The target is a bacterial protein containing a response regulatory domain. Its binding site combines a largely hydrophobic helical surface, acidic at one end, with a neighboring loop and the start of another helix.

Target sequence: MSAPTILVTDDDEAIREVVQMTLEIIAGWSVLTAASGAEAVEVARAHQPDAVLMDMMMPGMNGLEATAALAADETTRHIPVVLLTAKAQVDDAPGVRGVIAKPFAARELPAQMAELLGWPAP

Starting design, a 92-residue minibinder: SNAGLSEGEKEELKREIRELYREAMEIRDDIRRVGGMTENEARFVDEAEDFLHMVMIKMDENVIGSLRAVLRLAKRLKELLEKLREKKRREQ

This is the structural model for those sequences.
């Protein structure tokens, strides 16, 4: 059984990379990355990850806008999106599977994501 | 995977990873000494320490699936910490 593939989207390089490392080592997941909402949409279309972890506050296309773009596209609307945000009130937005509140600890992300996604505990 | 590694090769990789851990913690100490971190920068430093600490635990328990992959990740994380240290030194 292959590990799921997560697309991690965050414009902060250091945070993005340490989250990637943590998901890979703690959960054994495959991780793709995007530095922007627009890149996340492109990567999700091209590579069809099993889920997207999407930071909310990014310059240009923000996390909600990127999630809406994924939801509007026939090829990506099936992909669940988990938002990272300080604002819990966005959990009803189209395409949002769940929300993880900031501040978060990266080593807790695998369990939090698995619960929201209905996946086996990592 | 660790397939094809002798016990000596595994021990050498573990030694290299431990050295990178020590070096990363020295860099972390330097960054904290310079100060002036943003909220995100302070969070990154804390997360980097947590990641490397978990690696040390997993390595001591012999549950690392690929020591070469972890070595690569530890090197990258050290590079990110070095970049942050340089950034903070320039700003101070």

The binder meets this site with its second and third helices. Each mutant is made from the current lead, initially the starting design, and compared with it. All structures and effects described here are predictions from a model, and none has been checked by experiment.

Say what D29R+R43F does to the interaction with the target.

Prediction: It loosens the interaction greatly. In the lead, binder R43 in helix 2 rests against target I15 and F104, while binder D29 in helix 1 makes no lasting contact. The mutant cannot be placed reliably on the target, so there are no new contacts to explain the loss.

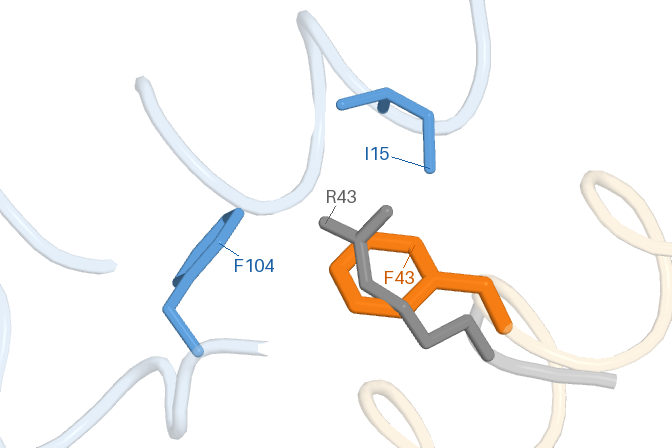
R43F beside target I15 and F104, with the old side chain gray, the new one orange and target residues blue. These views use one predicted model apiece and draw its polar contacts as dashes; the text goes by what most predictions agree on, which may be fewer bonds.

True or false: R43E+F44L makes the design a weaker binder.

Prediction: True, it becomes much weaker. These helix 2 mutations reverse the charge beside target I15 and F104 and remove the ring covering target A14 and V18. No dependable bound arrangement emerges, and either mutation could be responsible.

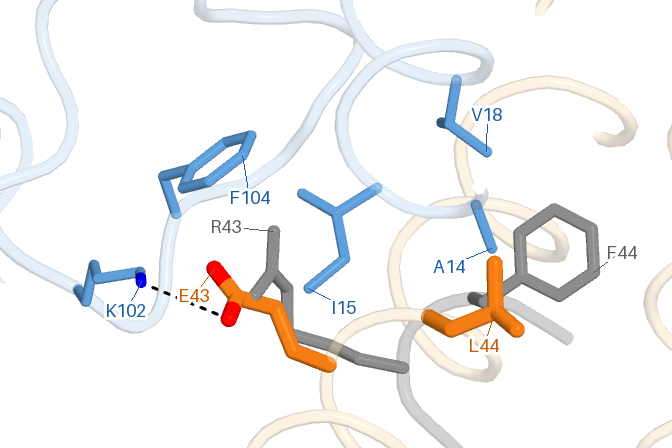
R43E+F44L with target A14, I15, V18, K102 and F104.

Does R43F alone improve recognition of the target?

Prediction: No, recognition worsens sharply. Phenylalanine still touches target I15 and F104, but binder F51 loses its contact with target T22. Arginine's charge or flexibility may matter in this background, although the contacts hardly explain so large a loss.

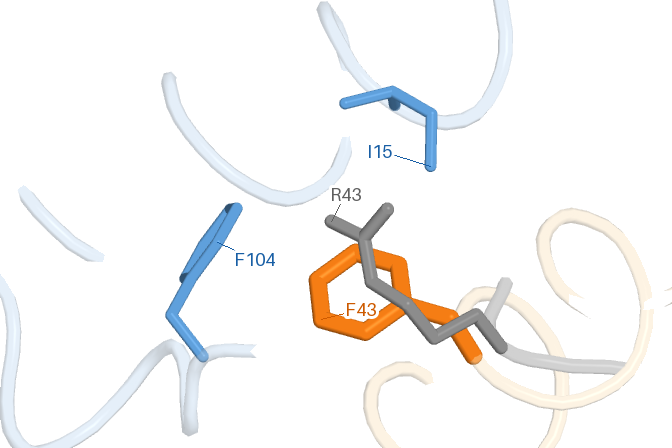
R43F beside target I15 and F104.

What's the binding verdict on L73S?

Prediction: Favorable, with stronger binding. In helix 3, leucine touches target M21 and I25, whereas serine reaches only M21. Binder D50 gains hydrogen bonds to the backbone of target A106 and R107, while binder E47 loses its backbone bond and binder K83 its salt bridge. The smaller side chain may let the helices settle differently. This mutant becomes the current lead.

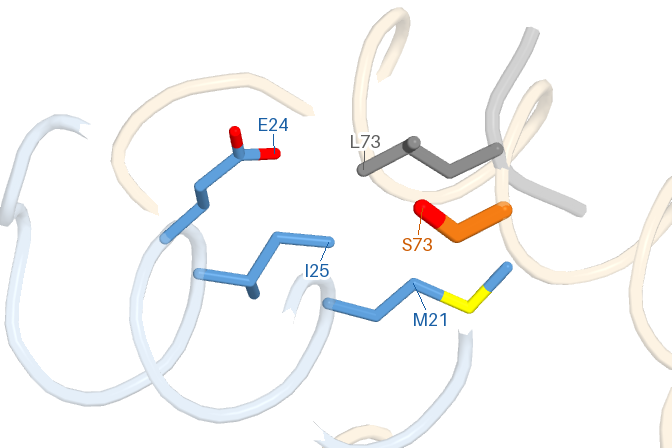
L73S near target M21, E24 and I25.

Could you say whether D50Q+F51V is favorable for binding?

Prediction: It is unfavorable. In helix 2, D50 bonds to the target backbone and forms a salt bridge with target R107, which neutral glutamine only grazes. Binder F51 spans target M21, T22 and I25, but valine keeps just M21. The binder shifts, and both lost charge and lost bulk may contribute.

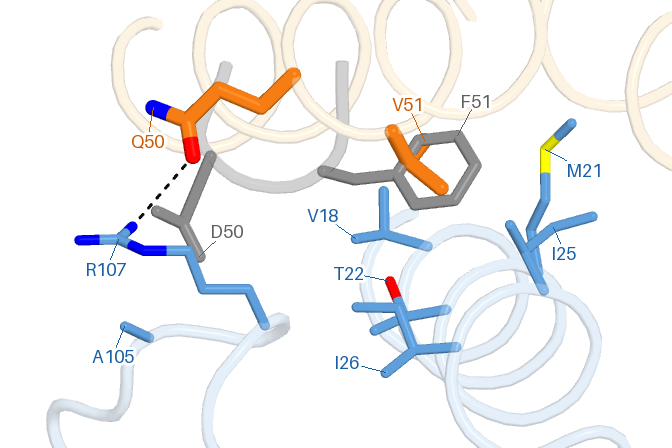
D50Q+F51V with target M21, T22, I25 and R107.

Does L80D weaken the interaction between binder and target?

Prediction: Yes, severely. Leucine in helix 3 lies against target A14 and E17. Aspartate gives up that packing and brings a negative charge close to E17, and binder R76 loses its salt bridge to target E13. Repulsion at this acidic end of the site is a likely cause.

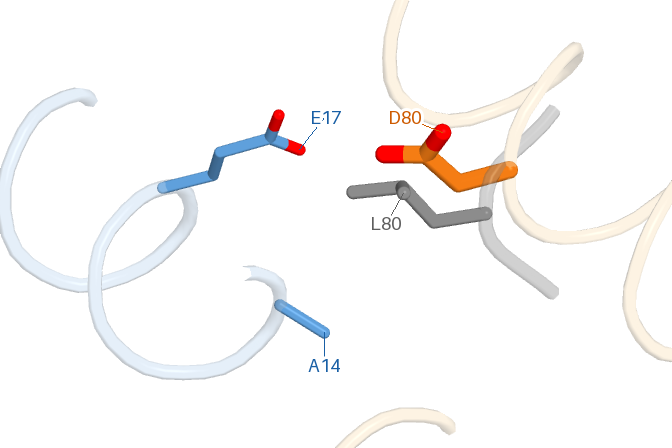
L80D beside target A14 and E17.

Say what F51M+L77M does to the interaction.

Prediction: It loosens the interaction greatly. Binder M51 keeps target M21 and T22 but loses I25, while binder M77 in helix 3 touches target V18 and M21 as leucine does. The binder again shifts. Both replacements are hydrophobic, which suggests that shape matters too on this surface.

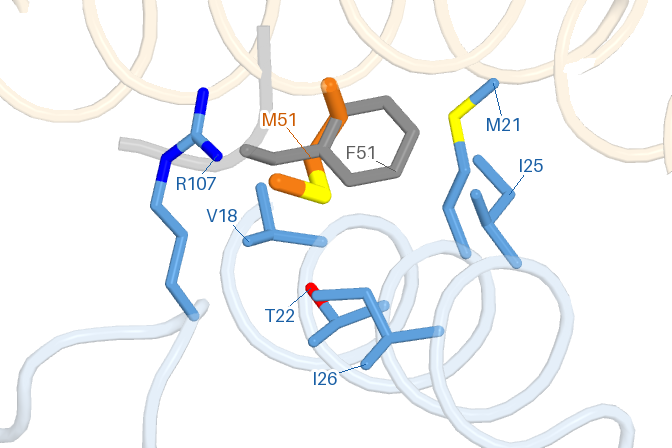
F51M among target V18, M21, T22, I25 and I26.

True or false: F44L+D50N makes the design a weaker binder.

Prediction: True, far weaker. Binder L44 retains target A14 but not V18, which also loses contact with binder E47 and L77. Asparagine at binder position 50 keeps neither the backbone bonds nor the salt bridge to target R107. Two parts of the interface suffer together, so their effects cannot be separated.

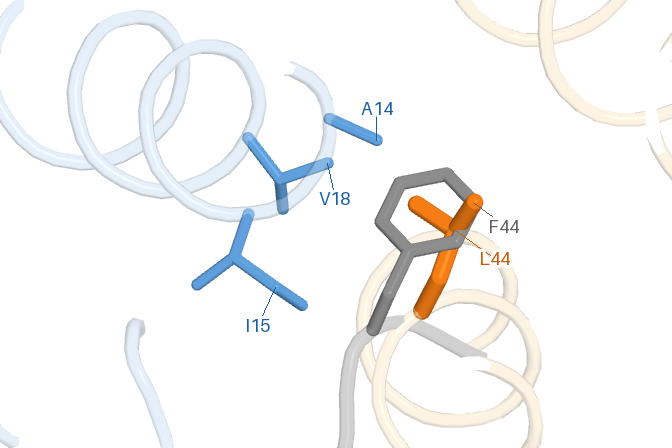
F44L near target A14, I15 and V18.

Does E47F+L77V improve recognition of the target?

Prediction: No, recognition is about the same. In helix 2, phenylalanine keeps glutamate's contacts with target V18, F104 and A106 and adds V19 and A105. The shorter binder V77 loses target V18 and holds only M21. A gain may offset a loss, but neither mutation is carried forward.

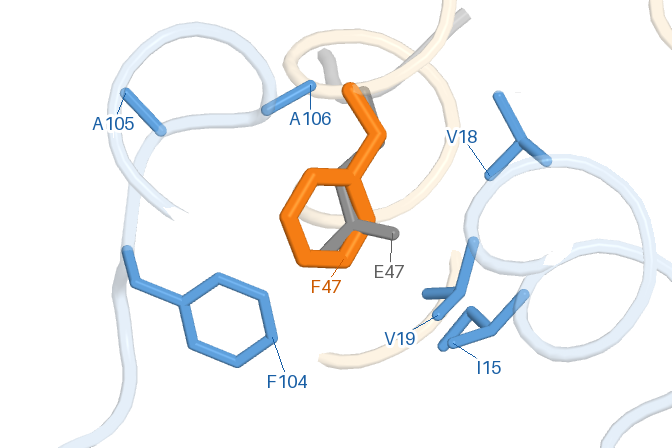
E47F with target V18, V19, F104, A105 and A106.

What's the binding verdict on R43D+S73L?

Prediction: Unfavorable, with much weaker binding. The lead's R43 forms salt bridges with target D10 and D55 and lies against I15, K102 and F104. Aspartate reverses that charge, while S73L undoes the earlier helpful mutation beside target M21. The mutant has no trustworthy docked position, so its contacts are unknown.

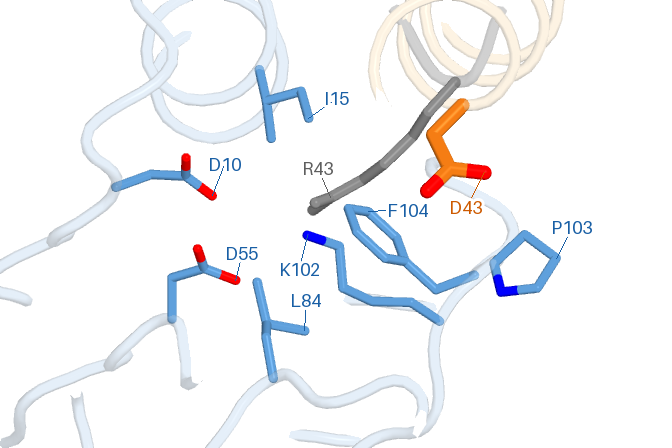
R43D among target D10, I15, D55, K102 and F104.

Is R76H a favorable change for binding?

Prediction: No, it is unfavorable. Arginine in helix 3 forms salt bridges with target E13 and E17. Histidine keeps the packing against target E17 and M21 but offers only a hydrogen bond to E17 in place of the bridges. Shorter and mostly uncharged, it probably suits this acidic pair less well.

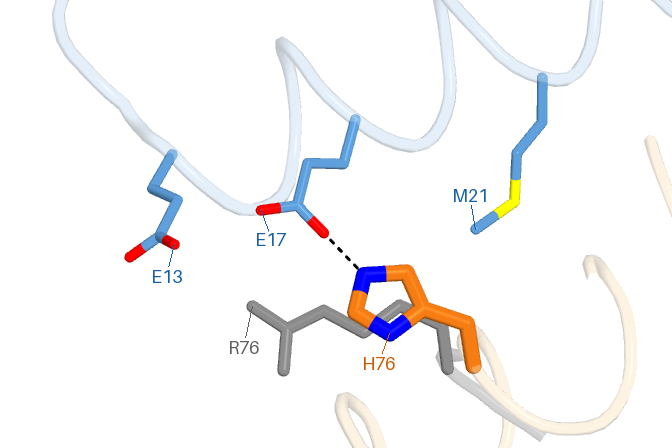
R76H with target E13, E17 and M21.

Does R43F+M54E weaken the interaction?

Prediction: No, the interaction tightens. Binder F43 keeps target I15 and F104, giving up arginine's salt bridges but also its like-charge approach to target K102. In helix 2, E54 touches target I26 and R107 as methionine does, and its charge may complement R107. Since R43F alone hurts the starting design, its effect may depend on M54E or L73S. Both new mutations join the current lead.

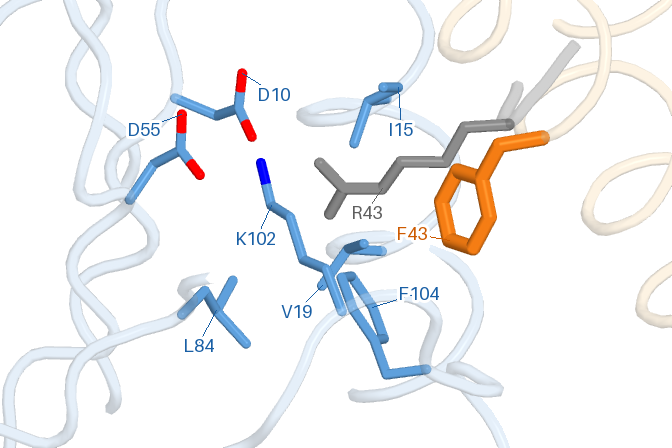
R43F among target D10, I15, D55, K102 and F104.

Say what F51R+A69V does to the interaction.

Prediction: It loosens the interaction drastically. Binder F51 covers target M21, T22, I25 and I26. Arginine loses both isoleucines and approaches the like-charged target R107, probably a poor exchange on a hydrophobic patch. In helix 3, A69 merely brushes target I25 and valine meets target E24, but that added contact does not rescue the mutant.

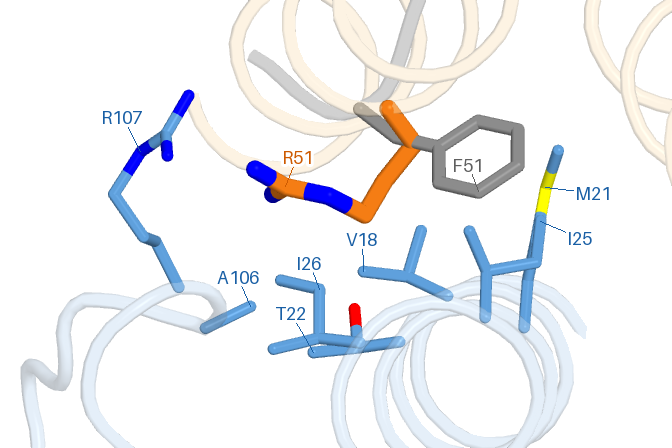
F51R with target M21, T22, I25, I26 and R107.

True or false: F43Y+D46M makes the design a weaker binder.

Prediction: False, binding barely shifts. Tyrosine lies against target I15 and F104 just as phenylalanine does, and binder position 46 in helix 2 has no persistent target contact with either side chain. The lead is unchanged.

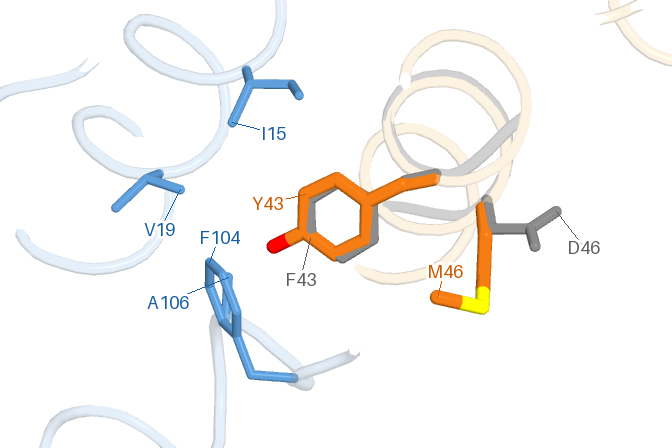
F43Y+D46M near target I15, V19, F104 and A106.

Does M37Y+F43D improve recognition of the target?

Prediction: No, recognition is essentially unaffected. Binder position 37, in a loop, stays clear of the target. Binder D43 gives up the ring's packing and only skims target I15, K102 and P103. Adjustments elsewhere, including a bond from binder D50 to the target A106 backbone, may compensate. Neither mutation is kept.

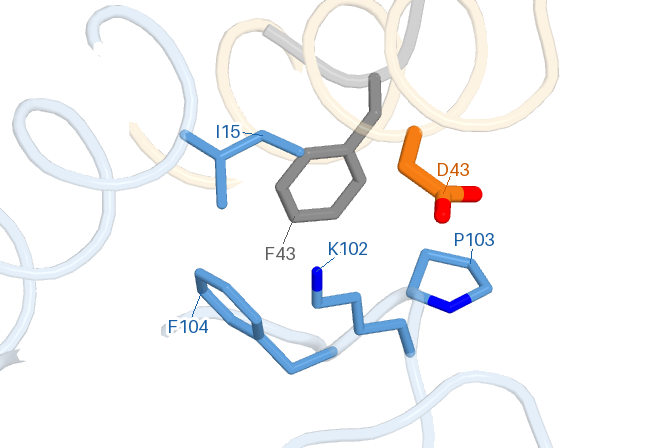
F43D beside target I15, K102, P103 and F104.

What's the binding verdict on K58R?

Prediction: Indifferent, with no real change. Both side chains reach from helix 2 to target I26. Arginine adds a hydrogen bond to that residue's backbone without evident benefit, and the lead keeps lysine.

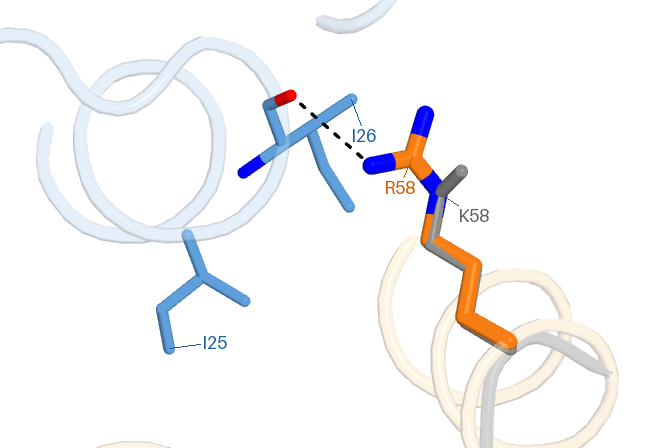
K58R near target I25 and I26.

Could you say whether F44L+S73W is favorable for binding?

Prediction: It is unfavorable. Where serine touches only target M21, tryptophan adds E17, Q20 and I25 and a hydrogen bond to E24. However, binder L44 loses target V18, and binder F51 loses target T22 and I26. The bulky ring may disturb nearby packing, though F44L could also account for the decline.

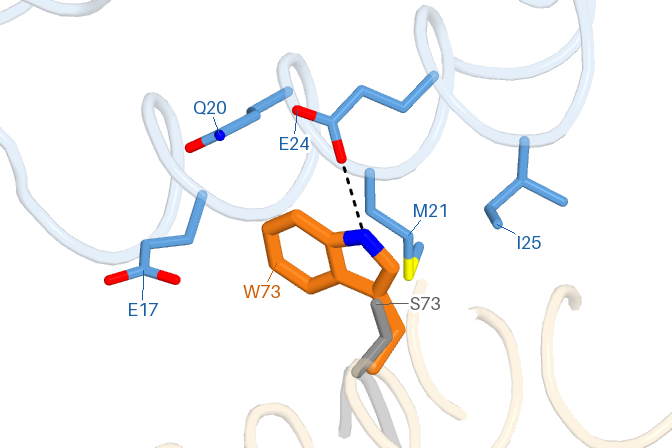
S73W with target E17, Q20, M21, E24 and I25.

Does F43L+E47L weaken the interaction?

Prediction: No, the interaction tightens. Binder L43 keeps target I15 and F104 and adds K102 and P103. Binder L47 trades glutamate's backbone bond and target A105 contact for packing against F104 and A106, retaining V18. Binder D50 regains its bonds to the backbone of target A106 and R107. The leucines plausibly fit this nonpolar surface while leaving the backbone to the aspartate. This mutant becomes the current lead.

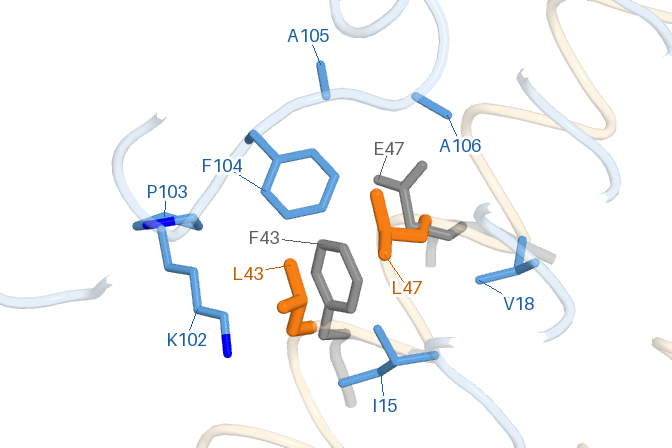
F43L+E47L among target I15, V18, K102, P103, F104 and A106.

Say what E54Q+S73V does to the interaction.

Prediction: Nothing notable; the interaction holds. Binder Q54 keeps target R107 but loses I26, which binder K58 now touches. Valine, like serine, contacts only target M21. The negative charge at binder position 54 appears dispensable in this combination, and the lead stays as it is.

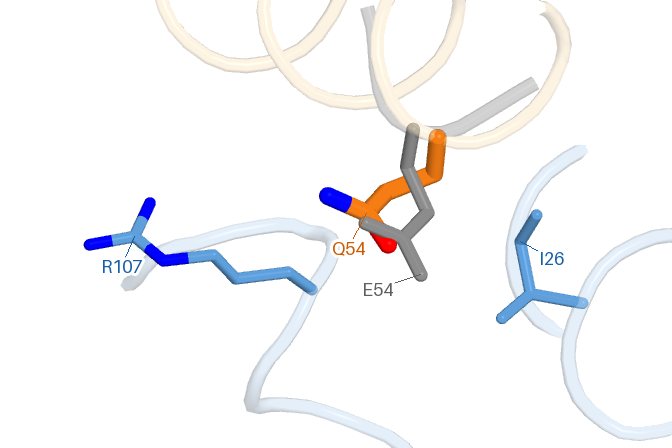
E54Q beside target I26 and R107.

The best design overall carries R43L+E47L+M54E+L73S relative to the start. It is predicted to bind far better than the starting design, through a confidently modeled interface.

Final sequence: SNAGLSEGEKEELKREIRELYREAMEIRDDIRRVGGMTENEALFVDLAEDFLHEVMIKMDENVIGSLRAVLRSAKRLKELLEKLREKKRREQ

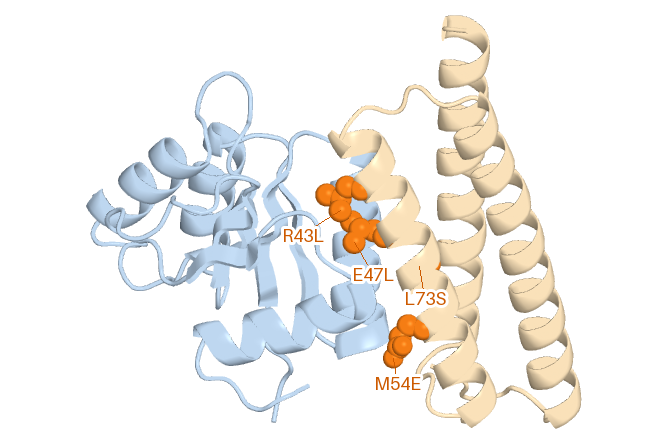
The final complex, with the target pale blue, the binder pale orange and side chains that differ from the start as orange spheres.

The predictions favor a binder with a well-fitted hydrophobic center and complementary charges at its edges. In the center, binder F51 covers target M21, T22, I25 and I26, while binder F44, L77 and L80 together cover target A14, E17, V18 and M21. Leucines at binder positions 43 and 47 are favored as a pair against target I15, V18 and the F104 loop, although what position 43 tolerates depends on the rest of the design.

At one edge, the predictions favor binder D50, which engages the target A106 and R107 backbone and the R107 charge, with glutamate or perhaps glutamine nearby at binder position 54. At the other, they favor binder R76 facing target E13 and E17. Binder position 73 does best with a small side chain, serine or possibly valine.

The clearest things to avoid are aspartate at binder position 80 and histidine in place of binder R76. Every mutant that replaces binder F44, D50 or F51, or puts a large side chain back at position 73, is also predicted to bind worse, though each carries a second mutation. Extra contacts alone do not ensure stronger predicted binding.